The target was the type IV pilin Tt1218-like domain-containing protein from Chromatiaceae.

Target sequence: MTGYRVTGFSMLETMVAAMVFAFGAIGATGMQILATEANHEAMYRTRAVYLATDLIERLRDNPEGLETYDSSADNLWRIVGSHSISKEPEPDCVSTSCTPQQLATHDLWAWEQVLDGKDVYREGVSATGGLPSPTGCIRYLGDGQVELAIAWFGRRSMSNAILATSCTVADRYGNQDEYRRVLYLRTYLSQ

Starting minibinder sequence: GLSAEEVIDLVIERVEGMDNPNEIDALLLELAKKHPEHRRLLDEMSSILMDYVYGPGQADTEEEAVENIKAGFREYREEFRRRNQ

In silico complex, binder last:
């Protein structure tokens, strides 16, 4: 009478199970890395939406200054971001009354500060940490129509259509803007 | 200097030979620097371009985007002519 013993089939089943588990663990790790990158991309895009909303509310509160937000001589866009405005404009519009044009000038600096992730005084503060290498672009088309684009640095190169001269700064997003992410919107500001 | 209609005509003529949105974008910027008195119309043409690249009219390919931009510029010219007849 031969005793029952654990066969090579039982050991083989255990080894196969270990291999299946190992492949599953490798796959789960790979999915976890991709999900983390997707979450960071979504987080930055959500921040861009909040930053766009912040500017739109500033514009809505200053309808008489709308043309001043688009006061660029050198571009199709008024471009700010990544410390392009070196100093807070005077007056600060907190302790001193501002004309609409002065308020618009100060708003551009203040908005750049939040794009860059700095703490600044403002009403309706959102909990945002800014964007990596940000560029903010504003264009006023008249009759209350405003265009806004926000660009930031993404971790992966993109090969899709990327406008090299609109809402960018040379070399900020790679030699061909291959790392640039863009949020674009157009809105109407009634009254 | 060029008249507004002459600038629009120049854009449409120049973009016919172009096959990507970057070339068109660069042309609009070049003309805005050379003709600052026409900044508003060049901004409006740039807005048409932005709609087809990033906006709700975004095309699936660069080739489709370019063709939509060209058609949009021709429509812009016809609307400009209607307003100024």
């Amino acid at each position: 009478m031969t005793g029952y013993r654990v066969t090579g089939f039982s050991m083989l089943e255990t080894m196969v199970a270990a291999m299946v588990f190992a492949f599953g663990a490798i796959g789960a790790t790979g999915m976890q890395i991709l999900a983390t990158e997707a979450n960071h991309e979504a987080m930055y895009r959500t921040r861009a939406v909040y930053l766009a909303t912040d500017l739109i509310e500033r514009l809505r509160d200053n309808p008489e200054g709308l043309e001043t937000y688009d006061s660029s001589a050198d571009n199709l866009w008024r471009i700010v971001g990544s410390h392009s405005i070196s100093k807070e404009p005077e007056p600060d519009c907190v302790s001193t009354s501002c004309t609409p044009q002065q308020l618009a000038t100060h708003d551009l600096w203040a908005w750049e500060q939040v794009l860059d992730g700095k703490d600044v005084y403002r009403e309706g503060v959102s909990a945002t940490g800014g964007l990596p290498s940000p560029t903010g672009c504003i264009r006023y088309l008249g009759d209350g129509q405003v265009e806004l684009a926000i660009a930031w640095f993404g971790r992966r190169s993109m090969s899709n259509a990327i406008l090299a001269t609109s809402c960018t700064v040379a070399d900020r997003y790679g030699n061909q803007d291959e790392y640039r992410r863009v949020l674009y919107l157009r809105t109407y500001l009634s009254q | 200097g060029l008249s507004a209609e002459e600038v629009i005509d120049l854009v449409i003529e120049r973009v016919e030979g172009m096959d990507n949105p970057n070339e068109i974008d660069a042309l609009l910027l070049e003309l805005a620097k050379k003709h600052p008195e026409h900044r508003r119309l060049l901004d409006e043409m740039s807005s048409i371009l932005m709609d087809y690249v990033y906006g709700p009219g975004q095309a699936d390919t660069e080739e489709e985007a370019v063709e939509n931009i060209k058609a949009g510029f021709r429509e812009y010219r016809e609307e400009f002519r209607r307003r100024n007849q």

Binding was never measured; all structures and outcomes described here are computational predictions.

The first round made four binder mutations: Leu28→Tyr, Leu29→Phe, Leu49→Ile and Glu62→Arg. In helix 2, Leu28 had grazed target Leu76, and Leu29 had rested against target Asn75 and Leu76. Leu49 in helix 3 had no consistent partner, while Glu62 in helix 4 just reached target Asn160 and Ala161. The variant ranked far below the starting design, which remained the incumbent. No reliable binding pose emerged. The aromatic rings may have crowded target Leu76, but the four effects could not be separated.

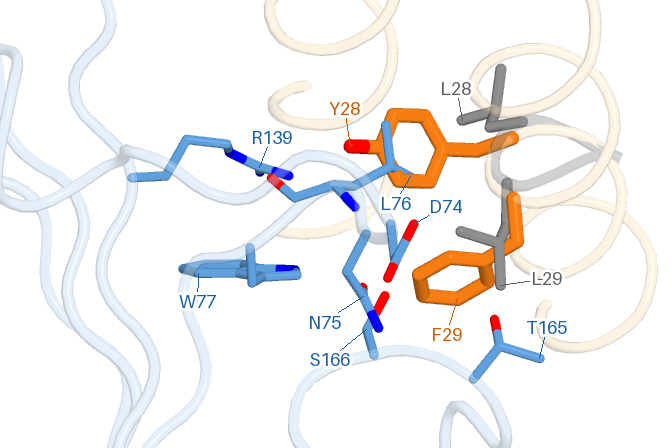
Leu29→Phe and Leu28→Tyr overlaid on the earlier pose near target Asn75, Leu76 and Trp77, with old side chains gray, new ones orange and target residues blue. The close-ups each come from a single predicted structure, whose polar contacts are dashed; the discussion ignores those that don't recur across predictions.

The second round tested Leu28→Met alone, at the binder position that lightly touched target Leu76. It too ranked far lower, and the binder could not be placed with confidence. So slight a contact did not explain the drop; leucine may instead have supported the binder's own fold.

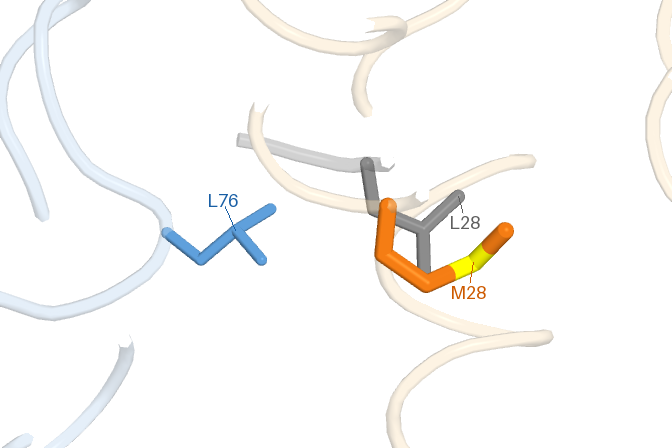
Leu28→Met beside target Leu76.

Next came Asp25→His in helix 2, where the aspartate had lain against target Thr165 and hydrogen-bonded to its side chain and to the backbone of target Thr165 and Ser166. The design ranked far lower and had no dependable pose. A carboxylate probably suited these polar groups better than a bulkier, mostly neutral ring.

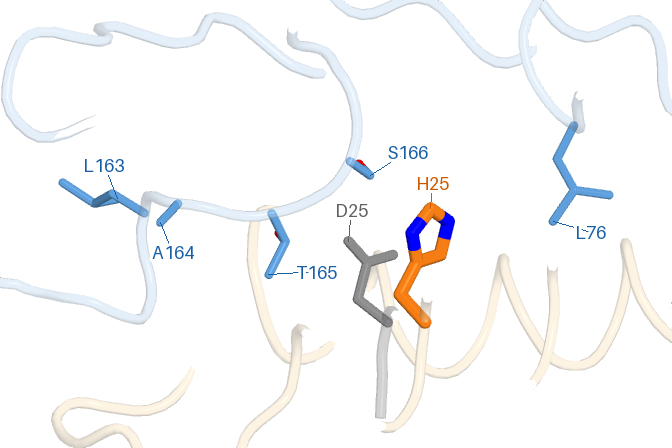
Asp25→His near target Ala164, Thr165 and Ser166.

Round four introduced Leu49→Tyr at a helix 3 position that lacked any stable contact with the target. This variant ranked lower. The tyrosine did reach target Ala164, packing against it and hydrogen-bonding to its backbone, so the cost of accommodating the larger ring may have outweighed the new interactions.

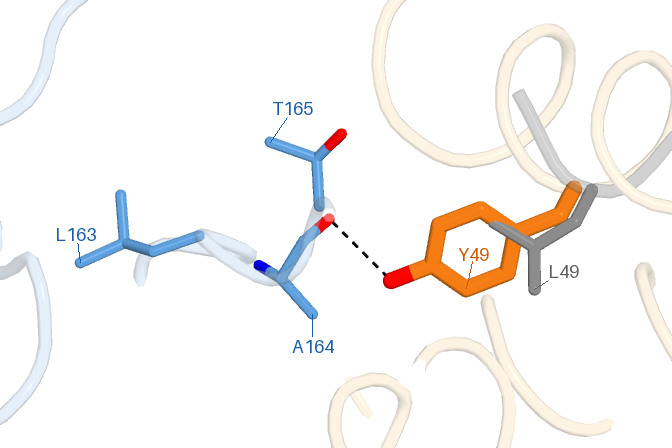
Leu49→Tyr beside target Leu163, Ala164 and Thr165.

In round five, Ala32→Val enlarged a helix 2 side chain that sat against target Leu76. The result ranked higher and became the incumbent. Valine kept that contact and extended it to target Asp74 and Asn75, suggesting that its branched side chain filled space along this loop that alanine had left open.

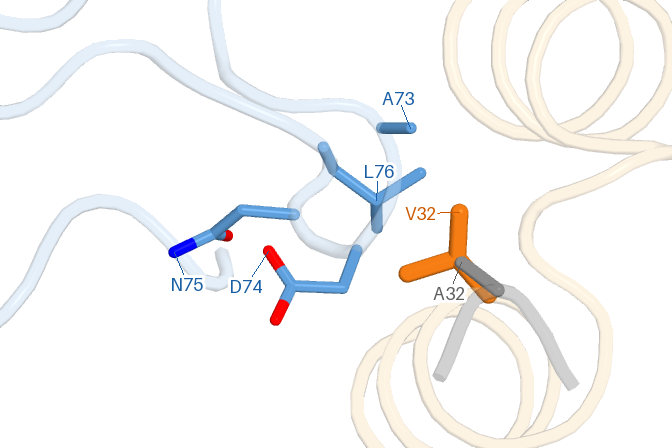
Ala32→Val against target Asp74, Asn75 and Leu76.

Round six combined Val32→Ile, Pro36→Met, Arg40→Tyr and Asp43→Glu. Val32 had covered target Asp74 to Leu76, and the loop residue Pro36 had touched target Ala73. In helix 3, Arg40 had hydrogen-bonded to the backbone of target Leu141, and Asp43 had lain against target Arg139 and Leu141. The combination ranked far below the incumbent and yielded no trustworthy complex. Crowding of the target loop or loss of the arginine's hydrogen bond could have contributed, although neither was isolated.

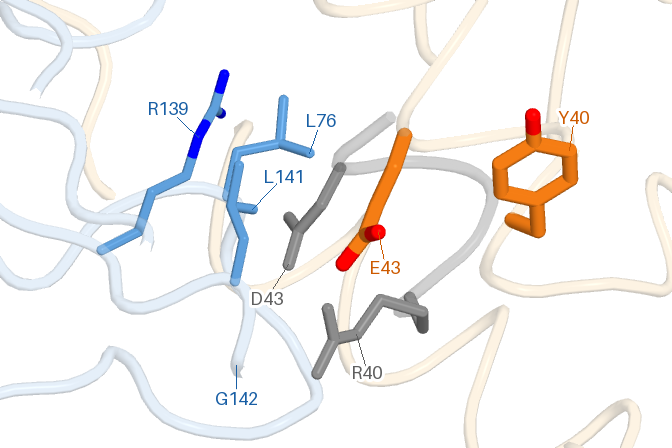
Asp43→Glu and Arg40→Tyr overlaid on the earlier pose near target Arg139, Leu141 and Gly142.

The seventh round, Asp51→Gln, neutralized a helix 3 residue that had formed a salt bridge with target Arg186. The ranking was essentially unchanged. Glutamine packed against target Tyr184 and hydrogen-bonded to it. Binder Arg40 gained a salt bridge to target Asp70 and a bond to the backbone of target Tyr140, while binder Ser47 traded its hydrogen bond with target Arg139 for one with Arg186. Gains and losses apparently balanced, and the incumbent was retained.

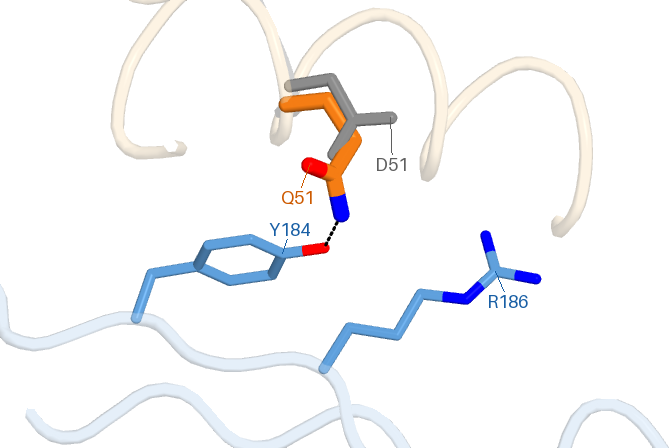
Asp51→Gln beside target Tyr184 and Arg186.

Round eight brought together Asp25→Arg, Arg40→Asp, Met50→Glu and Asp51→Gln. Asp25 and Arg40 had bonded to the target backbone at Ser166 and Leu141, respectively; Met50 had nestled against target Trp77 and Tyr184, and Asp51 had paired with target Arg186. This design ranked far lower, with no credible pose. Since Asp51→Gln alone had been tolerated, the likelier causes were the charge reversals or the placement of a carboxylate against aromatic rings.

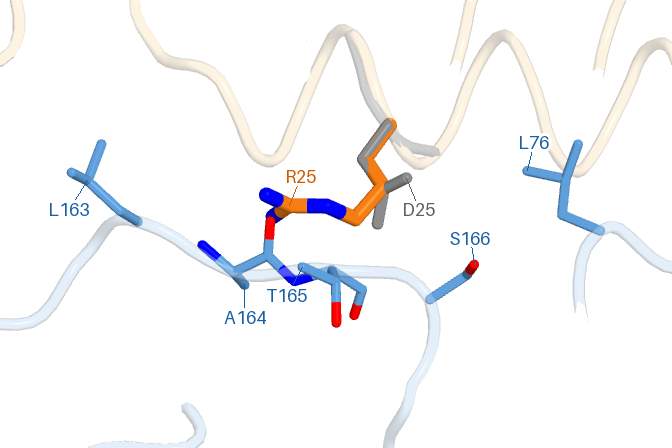
Asp25→Arg overlaid on the earlier pose near target Thr165 and Ser166.

In round nine, Asp25→Glu lengthened the acidic side chain that had touched target Ser166 and bonded to its backbone. It ranked about level with the incumbent and was not adopted. Glutamate contacted target Leu76, Thr165 and Ser166, bonding to the backbone of the latter two, while binder Arg39 lost contact with target Ala73. The site thus appeared to accept an acid of either length.

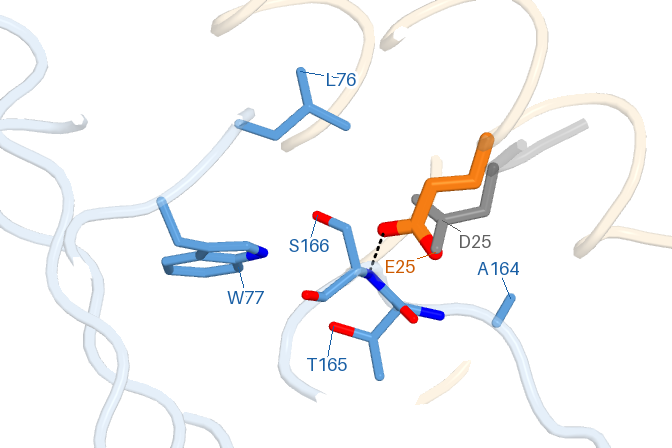
Asp25→Glu among target Leu76, Thr165 and Ser166.

The tenth round, Gly55→Ala, added a methyl group in the loop after helix 3, where glycine had only brushed target Tyr184. The variant ranked far lower, and its placement was uncertain. The contacts offered no explanation, though the loop may have required a backbone conformation that only glycine adopts readily.

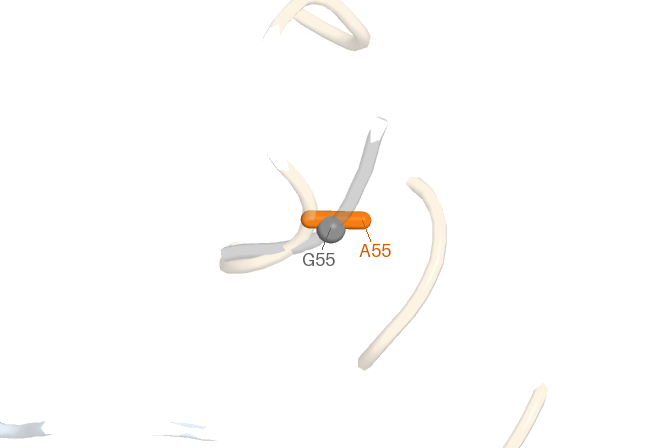
Gly55→Ala overlaid on the earlier pose, with no target residue close enough to draw.

Round eleven joined Asp25→Glu and Asp51→Gln to the helix 3 mutations Arg39→Lys and Glu44→Gln. Asp25 had engaged target Ser166, and Asp51 target Arg186. Arg39 had formed a salt bridge with target Asp70 and contacted neighboring Ser71 and Ala73, whereas Glu44 had no regular partner. The set ranked higher, and all four mutations passed into the new incumbent.

Lys39 preserved the salt bridge and hydrogen-bonded to target Ser72 and the backbone of target Asn75. Gln44 bonded to the backbone of target Leu141, Glu25 held target Ser166, and Gln51 made only glancing contacts. Binder Ser47 again exchanged target Arg139 for Arg186 and now touched target Leu141. Because the mutations at 25 and 51 had each changed little alone, the gain plausibly involved Lys39, Gln44 or both, but no single mutation could be credited.

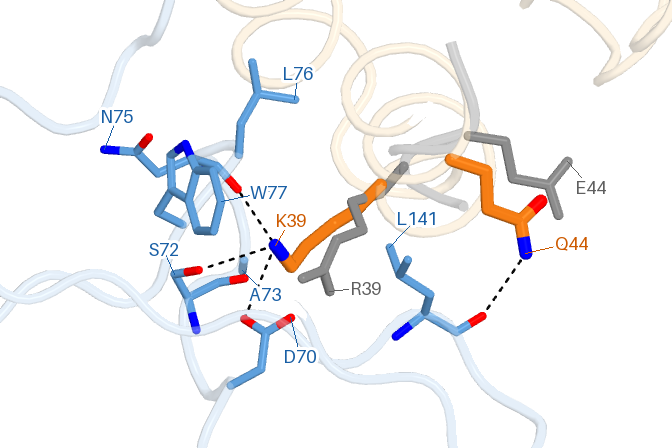
Arg39→Lys and Glu44→Gln with target Asp70, Ser72, Asn75 and Leu141.

Ser47→Leu followed in round twelve. This helix 3 serine had lain against target Leu141 and hydrogen-bonded to target Glu147 and Arg186. With leucine, the design ranked far lower and gave no reliable complex. A larger, nonpolar side chain could not make those bonds and probably fitted poorly between the charged groups.

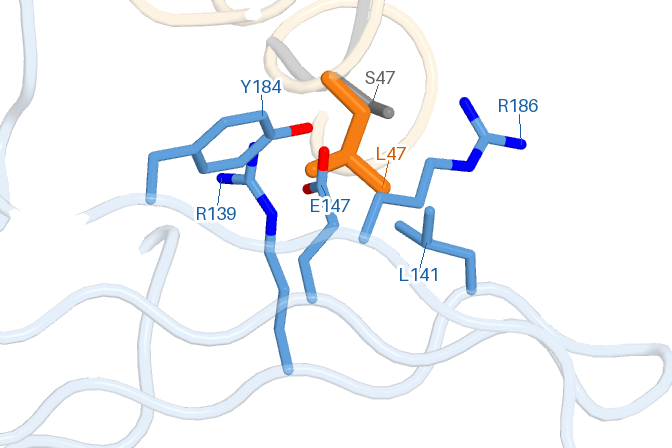
Ser47→Leu overlaid on the earlier pose near target Leu141, Glu147 and Arg186.

In round thirteen, Gln44→Asn shortened the amide side chain that had bonded to the backbone of target Leu141. Removing one methylene sent the design far lower in the ranking. The binder adopted a different pose, in which Asn44 hydrogen-bonded to target Arg186. Asparagine may have been too short to reach the original partner.

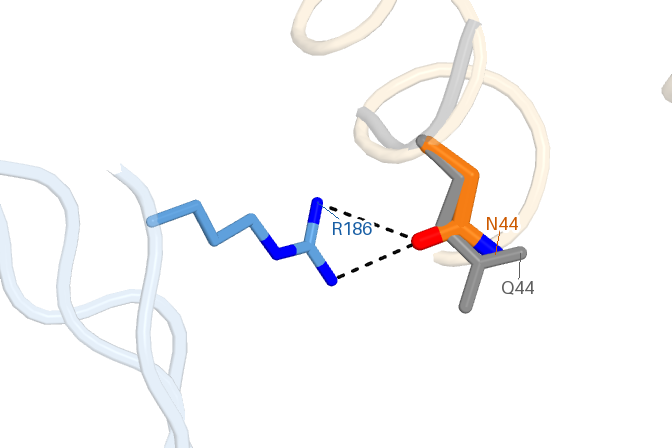
Gln44→Asn near target Arg186, with the old binder laid onto the new pose.

Round fourteen comprised Leu29→Arg, Ser46→Arg, Val53→Met and Glu62→Ser. Leu29 had contacted target Asn75 and Leu76, and Ser46 had touched target Leu76 while bonding to target Arg139. Val53 and Glu62 had both leaned on target Ile162, the valine also reaching target Ala164. The variant ranked far lower and could not be positioned with any certainty. Two long, positive side chains near target Leu76 and Arg139 might have caused crowding and repulsion, though the other mutations could also have mattered.

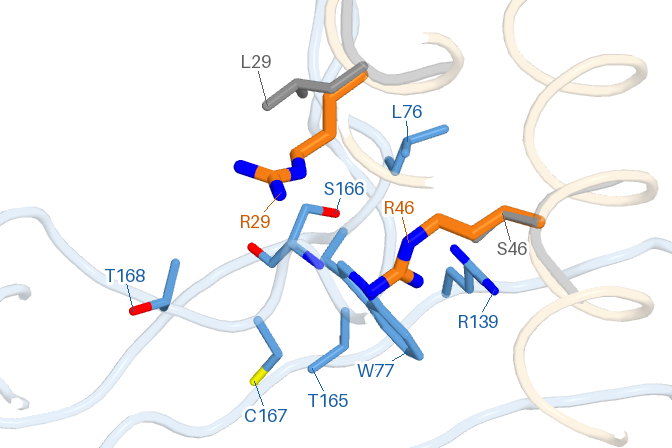
Ser46→Arg and Leu29→Arg overlaid on the earlier pose near target Leu76, Trp77 and Arg139.

The fifteenth round made Asp43→Ser in helix 3, where the aspartate had rested against target Arg139, close to target Asp70. The design ranked higher and replaced the incumbent. Serine hydrogen-bonded to the backbone of target Leu76, binder Pro36 gained contact with target Ala73, and binder Arg40 settled against target Tyr140 and Gly142. Relieving the repulsion between two carboxylates, with a smaller side chain, probably allowed a closer fit.

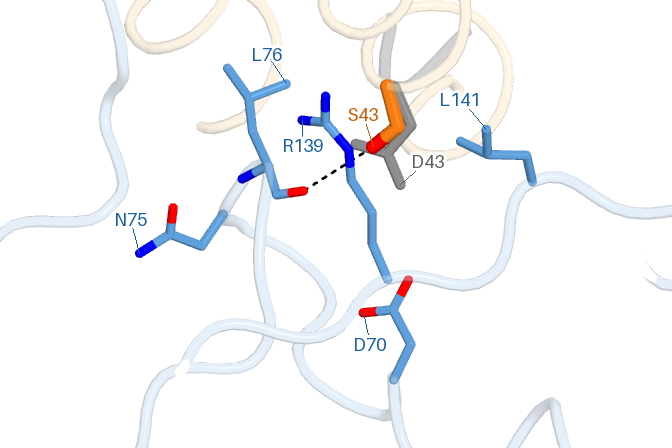
Asp43→Ser among target Asp70, Leu76 and Arg139.

Round sixteen tested Ser46→Met, one helical turn away, replacing a serine that touched target Leu76 and hydrogen-bonded to target Arg139. It ranked far below the incumbent. Methionine contacted both residues but made no hydrogen bond. Despite some new contacts elsewhere, binder Ser43 lost its bond to target Leu76, and binder Leu29 and Gln44 lost their packing with target Asn75 and Leu141, respectively. The extra bulk seemed to disturb the surrounding interface.

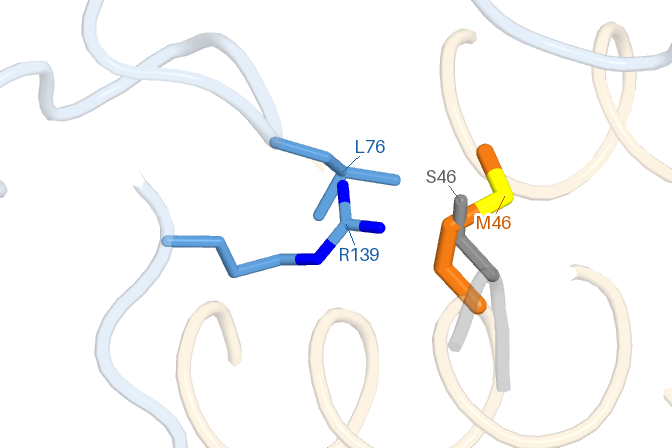
Ser46→Met beside target Leu76 and Arg139.

In round seventeen, Leu29→Phe was tried alone, at the helix 2 position facing target Asn75 and Leu76. The variant ranked far lower. The ring kept target Leu76 and reached target Trp77 and Ser166, but left Asn75. Binder Glu25 and Ser43 lost their bonds to the target backbone, and binder Ser46 parted from target Leu76, suggesting that the ring displaced its neighbors from their partners.

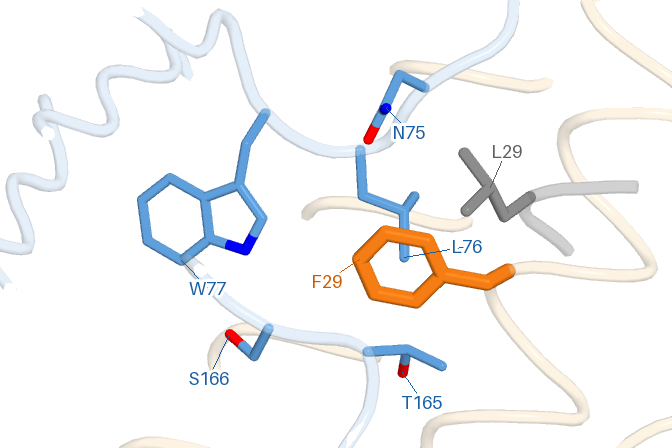
Leu29→Phe among target Asn75, Leu76, Trp77 and Ser166.

The best design overall was the incumbent from round fifteen, which carried Asp25→Glu, Ala32→Val, Arg39→Lys, Asp43→Ser, Glu44→Gln and Asp51→Gln. It ranked far higher than the starting design, and its interface was predicted with confidence.

Final sequence: GLSAEEVIDLVIERVEGMDNPNEIEALLLELVKKHPEHKRLLSQMSSILMQYVYGPGQADTEEEAVENIKAGFREYREEFRRRNQ

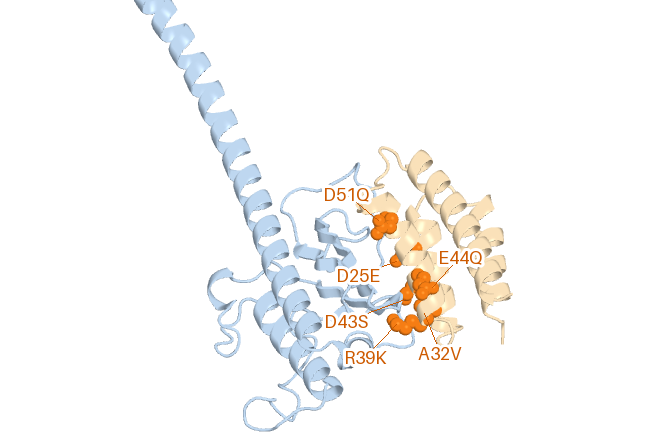
The whole final complex, with the target pale blue, the binder pale orange and side chains that differ from the start shown as orange spheres.

Taken together, the predictions favored an interface carried by binder helices 2 and 3. On helix 2, they favored moderately sized aliphatic side chains, Leu29 and Val32, against the target loop around Leu76, and an acid at position 25 facing target Ser166. On helix 3, the preferred design paired Lys39 and Arg40 with target Asp70 and Glu67, respectively, and used Gln44 to reach the backbone of target Leu141. Small hydroxyl side chains suited positions 43, 46 and 47, where they bonded to the target's Leu76 backbone, Arg139, Glu147 and Arg186. Binder Met50, Val53 and Tyr54, none varied alone, covered the target's hydrophobic Trp77, Ile162, Val182 and Tyr184, while position 51 accepted either aspartate or glutamine.

The predictions disfavored an acid at binder position 43 beside target Asp70, bulky replacements for Ser46 or Ser47, aromatic rings at 25, 29 or 49, and a shorter amide at 44. They also favored leaving binder Leu28 and Gly55 intact, even though both scarcely met the target.